# Nanobody changes against a Bacteroidota tetratricopeptide repeat protein

Target: MTVEEFLNTLQLEHPPDHFPPLLRALWYEKKGDWNTAHRLVQTIHTPRACRIHAYLHRRNGDNENAAYWYQKARQPYPSVDPEKEWEILLAKLL

Starting nanobody, numbered sequentially along the chain: DVQLQESGGGSVQAGGSLTLSCTASGLITDRTIMGWYRQAPGKERELIATILSARYTRYKDSVQGRFIITRDNTGDNTKSTVTLQMNRLKPEDTAVYYCNTYDLDTDKETWGQGTRVTVSS

A model of the two together, with the target as the first chain:
Amino acid sequence: MTVEEFLNTLQLEHPPDHFPPLLRALWYEKKGDWNTAHRLVQTIHTPRACRIHAYLHRRNGDNENAAYWYQKARQPYPSVDPEKEWEILLAKLL
Amino acid sequence: DVQLQESGGGSVQAGGSLTLSCTASGLITDRTIMGWYRQAPGKERELIATILSARYTRYKDSVQGRFIITRDNTGDNTKSTVTLQMNRLKPEDTAVYYCNTYDLDTDKETWGQGTRVTVSS
Repeated sequence: MTVEEFLNTLQLEHPPDHFPPLLRALWYEKKGDWNTAHRLVQTIHTPRACRIHAYLHRRNGDNENAAYWYQKARQPYPSVDPEKEWEILLAKLL
Repeated sequence: DVQLQESGGGSVQAGGSLTLSCTASGLITDRTIMGWYRQAPGKERELIATILSARYTRYKDSVQGRFIITRDNTGDNTKSTVTLQMNRLKPEDTAVYYCNTYDLDTDKETWGQGTRVTVSS
């Protein structure tokens, strides 16, 4: 699926049923539902899931928790702004 | 390694237009995000436009509708060019403009040296 096709799904009330959990988490965060996004990612401990988990805490202003999860993802704390980080994470999943 | 060269900066009257160009040498793919930042005097550097593909661009609200980012990856010499068409320029657009790349596979970020834009009232 393209980034444009993904962005078009943001018009829906719910993400498409076939979205994997990490893609669903980015979908919910973009819609403003941080709690659902966090629940989807918090039990998945792959490096990519940990990076998305860190991103969620970063958006929530919890920089200490974000740093913990970036470390678990084996990633440095990003220098890019949070909006660019969301684009990067989305593009990596697609 | 990617190397970036910006051009097209200069002075212009308010209401005028400028086109900034950035030529990237080195490995640029469809997994490279390209973009433009700017830094006004006394302010933090801000992201103003990104482009992942011809069909995906994003703009800061303050430039939406006035600035157009485009990308050409099709050169015979494998160089990539990103441009920023700046229309209806305002004095608050006065800044140093930086070209930027982000590699999705390596998470490596690269910056140009910047090109100065001055908009006079």

All structures and effects described here are computed predictions, not measurements, and real binding may differ.

## Mutant 1

Suppose Y102V is introduced into the nanobody's CDR3. What happens to binding?

Result: Predicted binding decreases sharply.

In the parent sequence (the best design so far), Tyr102 hydrogen-bonds to target Arg51 and rests against Val80 and Ile88. Valine keeps Ile88 and meets Lys84, but seems too short to reach the other partners.

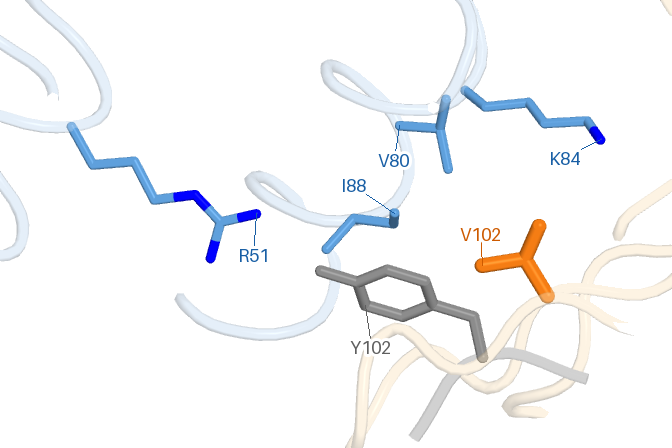
Y102V with target Arg51, Val80, Lys84 and Ile88; the old side chain is gray, the new orange and the target's residues blue. The close-ups each come from a single predicted structure, whose polar contacts are dashed; the discussion ignores those that don't recur across predictions.

## Mutant 2

If Y102H were the only difference from the parent sequence, would binding remain the same?

Result: No, it is predicted to decrease.

Histidine hydrogen-bonds to target Lys84 and touches Ile88, but also misses Arg51 and Val80, and the nanobody shifts. A smaller polar ring apparently cannot replace tyrosine's reach.

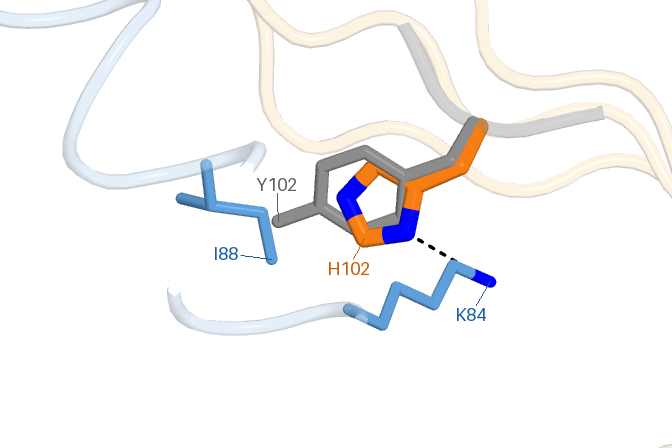
Y102H with target Lys84 and Ile88, the old binder overlaid on the new pose.

## Mutant 3

Should T50E, in CDR2, be considered a gain-of-binding mutant?

Result: No, it loses heavily in predicted binding.

Thr50 hydrogen-bonds to target Glu87. Glutamate gains a salt bridge to target Lys84 but puts a negative charge beside Glu87, and repulsion probably outweighs the gain.

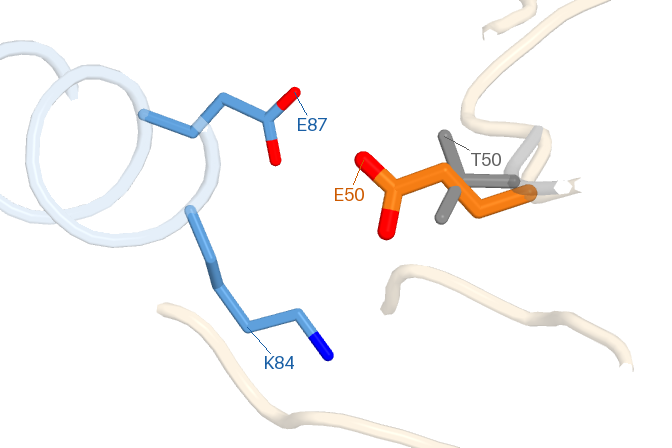
T50E with target Lys84 and Glu87, the old binder overlaid on the new pose.

## Mutant 4

What do L104R and E109N, both in CDR3, do to affinity?

Result: They greatly reduce predicted affinity.

Leu104 lies against target Ile88 and Ala91, its backbone hydrogen-bonded to Lys92, while Glu109 forms a salt bridge with target Lys84. The mutant has no reliable placement on the target. Losing either the hydrophobic fit or the charge pair could be responsible.

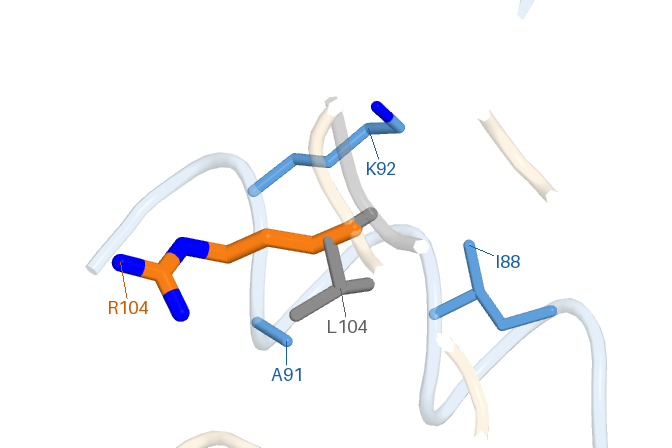
L104R with target Ile88, Ala91 and Lys92.

## Mutant 5

What verdict does I33L, in CDR1, deserve?

Result: Favourable; predicted binding goes up, and this mutant becomes the parent sequence.

Ile33 sits against target Ile88, whereas leucine only grazes Lys84, Glu87 and Ile88. Nanobody Arg55 gains contacts with target Thr2 and Val3, but Tyr37 and Glu109 release target Lys84. These mixed shifts do not clearly explain the improvement.

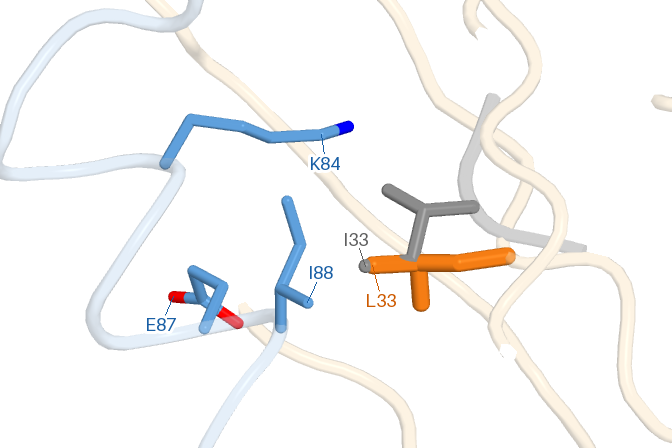
I33L with target Lys84, Glu87 and Ile88.

## Mutant 6

What is the expected effect of R55T in CDR2 with T106L in CDR3?

Result: They are expected to have little effect, and neither is kept.

Arg55 engages target Met1, Thr2 and Val3; threonine retains only Thr2. Nanobody position 106 makes no lasting contact either way. The arginine's hold on the target's N-terminus appears dispensable.

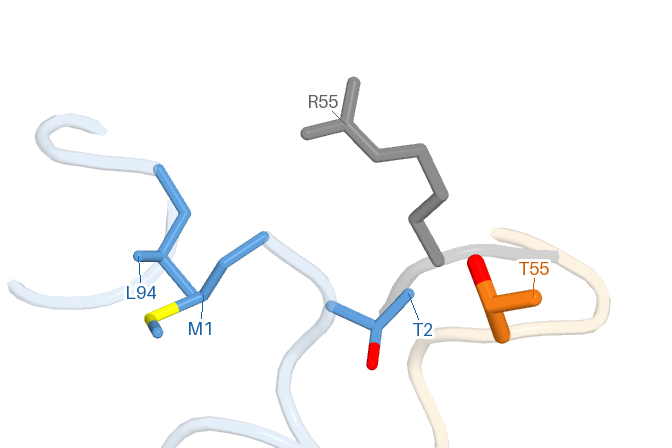
R55T with target Met1, Thr2 and Leu94.

## Mutant 7

Suppose D107F is introduced into CDR3. What happens to binding?

Result: Predicted binding decreases.

Asp107 forms salt bridges with target Arg51 and Lys92 and a hydrogen bond with Gln75. Phenylalanine trades these for contact with Ile88, and the nanobody moves. A negative charge likely suits these basic neighbours better than a hydrophobic ring does.

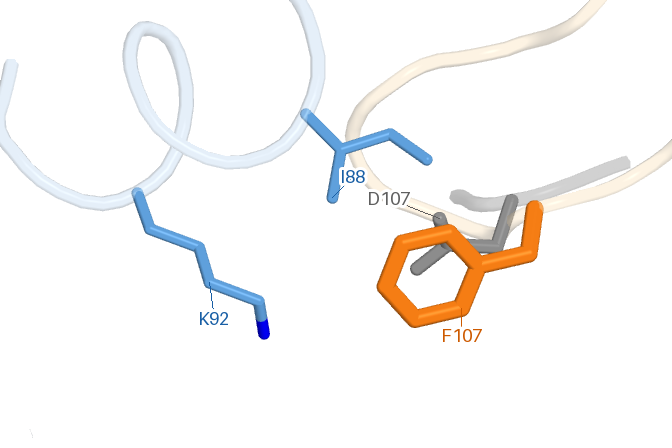
D107F with target Ile88 and Lys92, the old binder overlaid on the new pose.

## Mutant 8

If L33H and R55L were the only differences from the parent sequence, would binding remain the same?

Result: No, it is predicted to fall steeply.

His33 replaces leucine's light contacts with a hydrogen bond to target Glu87. The nanobody shifts, and Leu55 merely brushes target Asn8 and Gln11, leaving the N-terminus that arginine held. Since position 55 tolerates threonine, histidine is the likelier cause, though neither change is tested alone.

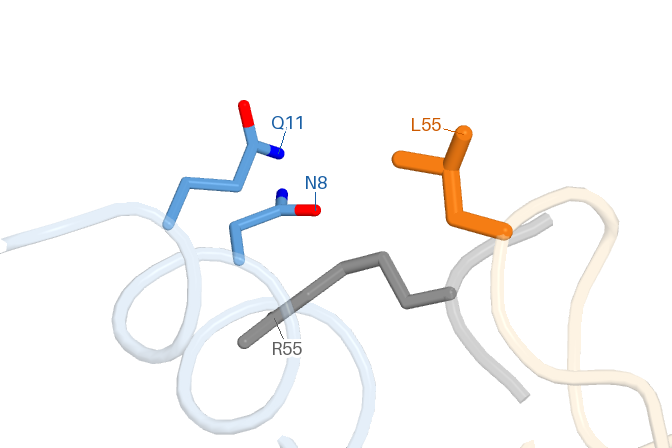
R55L with target Asn8 and Gln11, the old binder overlaid on the new pose.

## Mutant 9

Should A54E, in CDR2, be considered a gain-of-binding mutant?

Result: No, it is predicted to be neutral and is not kept.

Neither alanine nor glutamate makes steady contact with the target, so the added charge probably has little to act on.

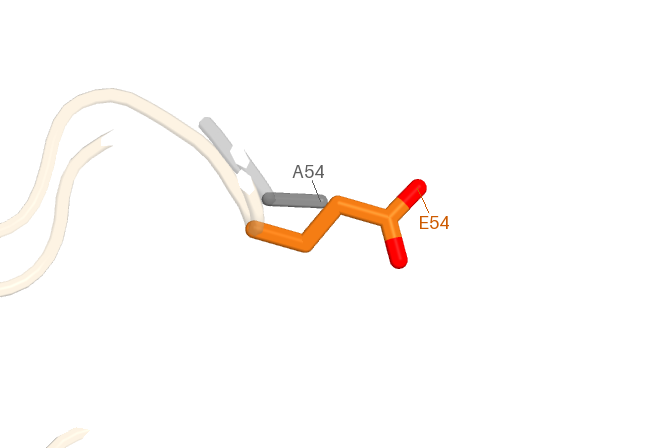
A54E, with no target residue close enough to draw.

## Mutant 10

What do I28T and L33I, both in CDR1, do to affinity?

Result: They raise predicted affinity, giving a new parent sequence.

The restored Ile33 settles against target Glu87 and Ile88, which leucine only grazed. Nanobody Arg31 gains a hydrogen bond to the backbone of target Ala91, Tyr37 regains target Lys84, and Leu52 meets target Val3. Position 28 stays out of contact, so any contribution is presumably indirect. This comparison cannot divide the credit.

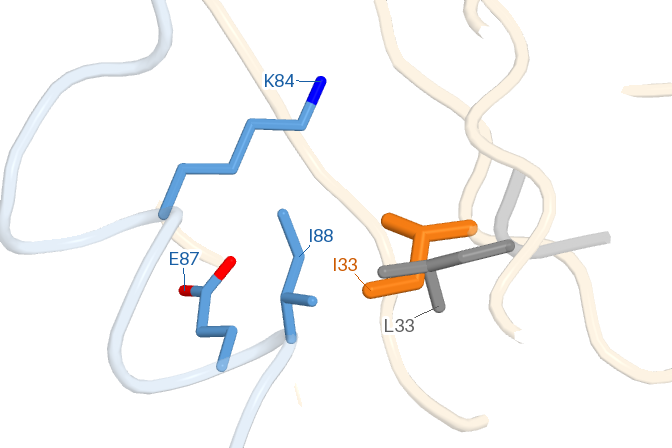
L33I with target Lys84, Glu87 and Ile88.

## Mutant 11

What verdict does I33R together with L104M deserve?

Result: Unfavourable; predicted binding goes far down.

Nanobody Ile33 and Leu104 both cover target Ile88, and with both replaced no dependable complex is predicted. A charged arginine may suit this hydrophobic spot poorly, but methionine could share the blame.

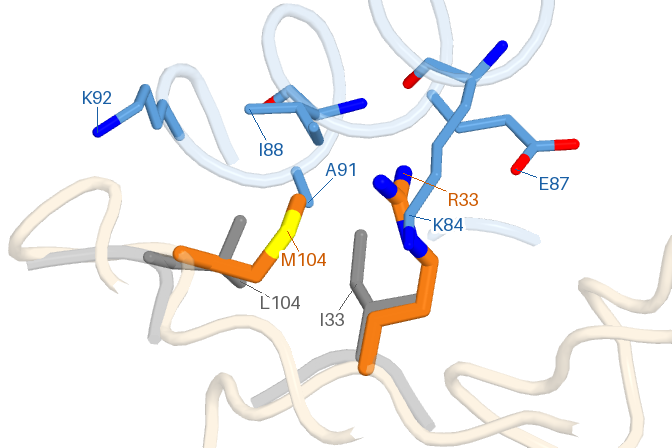
I33R and L104M overlaid on the earlier pose, with target Lys84, Glu87, Ile88, Ala91 and Lys92.

## Mutant 12

What is the expected effect of L52A in CDR2 with N100H in CDR3?

Result: They are expected to diminish binding greatly.

Alanine loses Leu52's contacts with target Val3 and Glu87. His100 only skims target Lys84, to which asparagine hydrogen-bonds, and nanobody Tyr37 and Glu109 also release that lysine. Lost packing, a disrupted polar network or both may be responsible.

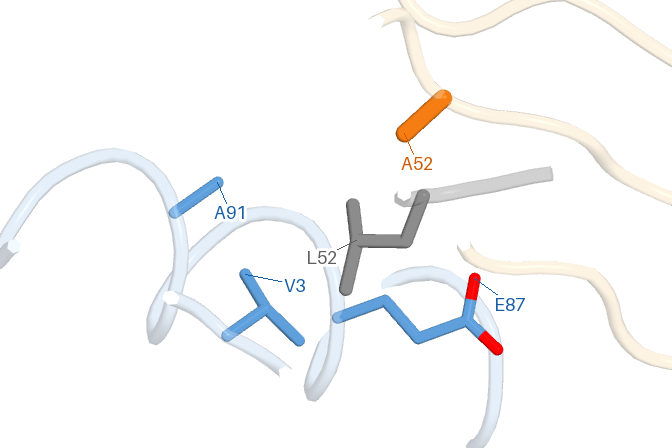
L52A with target Val3, Glu87 and Ala91.

## Mutant 13

Suppose R58Y is introduced into CDR2 along with N100Q. What happens to binding?

Result: Predicted binding drops sharply.

Arg58 forms salt bridges with target Asp81 and Glu87; tyrosine keeps only its contact with Glu83. Gln100 preserves the hydrogen bond to target Lys84, although nanobody Glu109 loses its salt bridge there. Removing a positive charge from this acidic patch is a plausible cause, but glutamine may contribute.

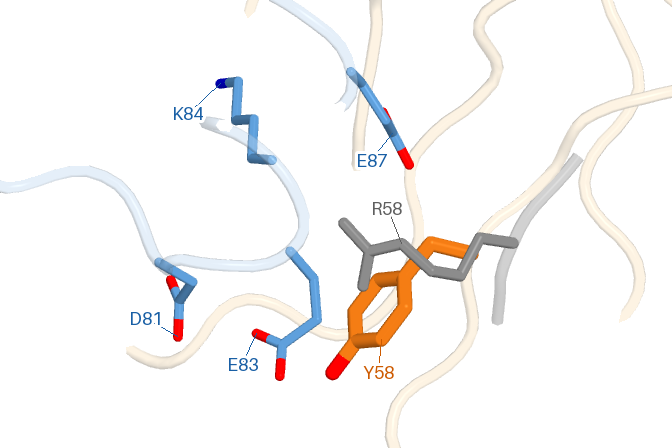
R58Y with target Asp81, Glu83, Lys84 and Glu87.

## Mutant 14

If A54E were the only difference from the current parent sequence, would binding remain the same?

Result: Yes, predicted binding is about the same, and the change is dropped.

Alanine has no stable contact, and glutamate now just grazes target Glu4, apparently too lightly for their like charges to matter.

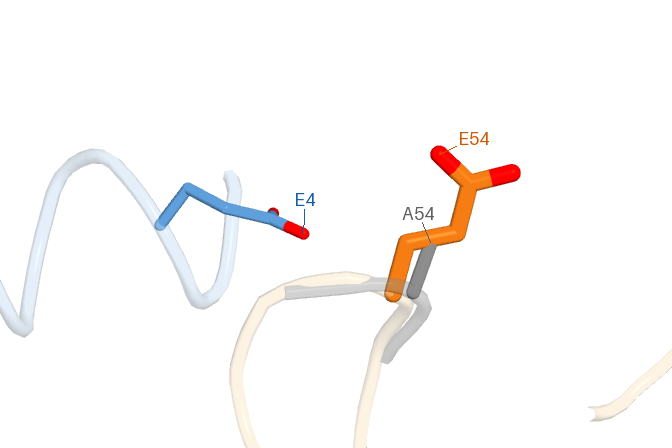
A54E with target Glu4.

## Mutant 15

Should D103N, in CDR3, be considered a gain-of-binding mutant?

Result: No, it is neutral in the prediction and is not kept.

Although it lies between the nanobody's contact residues Tyr102 and Leu104, position 103 engages the target in neither form. Its charge seems unnecessary.

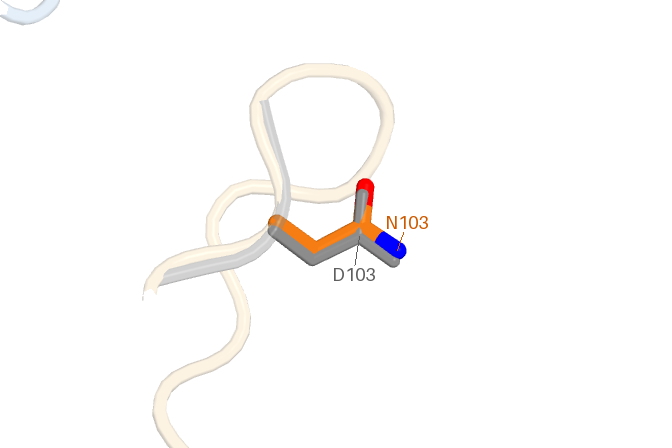
D103N, with no target residue close enough to draw.

## Mutant 16

What does R55M do to affinity?

Result: It leaves predicted affinity roughly alone, so arginine stays.

In this parent sequence, Arg55 lies against target Glu4 without a salt bridge. Methionine makes the same contact, suggesting that no charge is needed here.

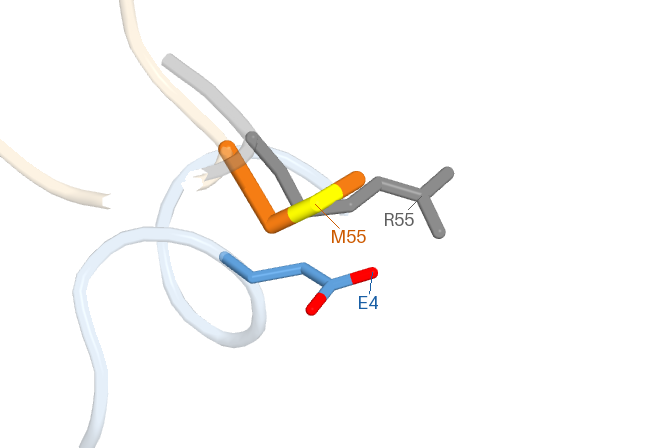
R55M with target Glu4.

## Mutant 17

What verdict does S53R, in CDR2, deserve?

Result: Unfavourable; predicted binding goes down.

Ser53 lightly touches target Val3, while arginine finds no steady partner. Nanobody Leu52 loses target Glu87 and Arg55 loses target Glu4, so the bulky side chain may unsettle the loop.

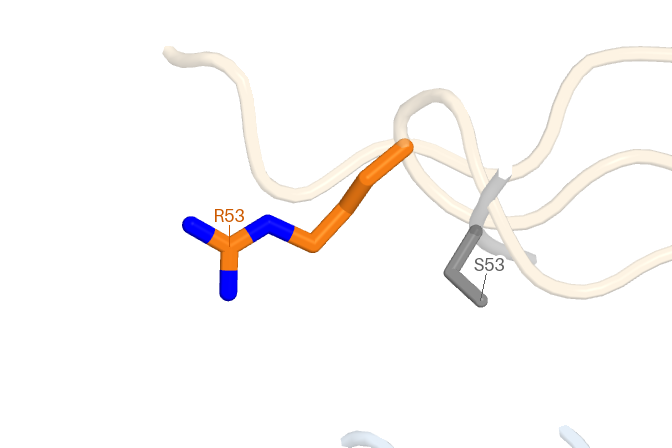
S53R, the old binder overlaid on the new pose, with no target residue close enough to draw.

## Mutant 18

What is the expected effect of I33S?

Result: It is expected to diminish binding.

Serine gives up isoleucine's packing against target Glu87 and Ile88 and hydrogen-bonds to Lys84 instead. Nanobody Tyr37, Asn100 and Glu109 all lose their bonds to that lysine. Hydrophobic bulk here probably supports the surrounding polar network.

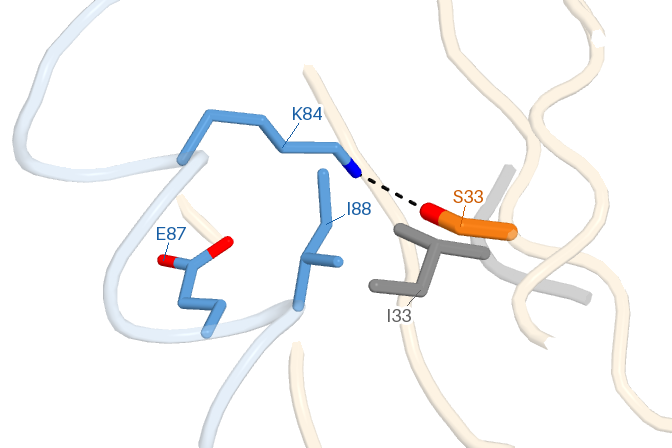
I33S with target Lys84, Glu87 and Ile88.

## What this target wants from a binder

The best design is mutant 10: DVQLQESGGGSVQAGGSLTLSCTASGLTTDRTIMGWYRQAPGKERELIATILSARYTRYKDSVQGRFIITRDNTGDNTKSTVTLQMNRLKPEDTAVYYCNTYDLDTDKETWGQGTRVTVSS

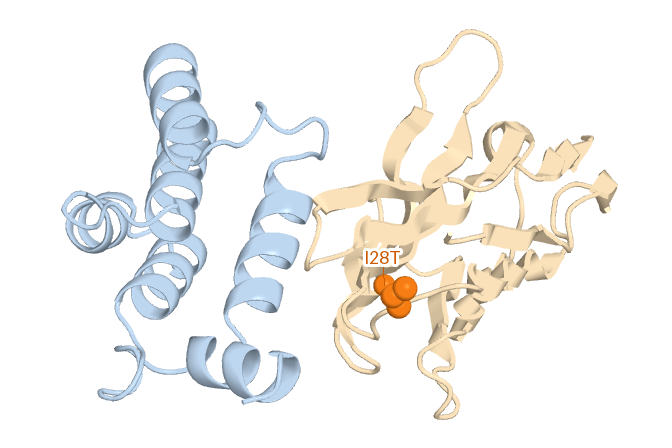
The final complex, with the target pale blue, the binder pale orange and the side chain differing from the start as orange spheres.

Because position 33 returns to isoleucine, I28T alone separates this design from the start. Its interface is confidently modelled and its predicted binding is better, though Thr28 has no steady target contact to explain why.

The predictions favor hydrophobic cover for target Ile88, from isoleucine or leucine at nanobody position 33 and from Tyr102, which also reaches target Arg51. Around this, they favor complementary polar groups: nanobody Asp107 for target Arg51 and Lys92, and neutral Thr50 for target Glu87, to which nanobody Tyr56 also hydrogen-bonds.

Hydrophobic Leu52 and Leu104, positive Arg58 at the target's acidic patch, and Asn100 and Glu109 at target Lys84 also look worth keeping, although they are changed only in pairs. Nanobody positions 54, 55, 103 and 106 tolerate the neutral-outcome changes described above.

The predictions argue against a negative charge at nanobody position 50, arginine at 53, a small polar residue at 33, a shorter side chain at 102 and a hydrophobic ring at 107.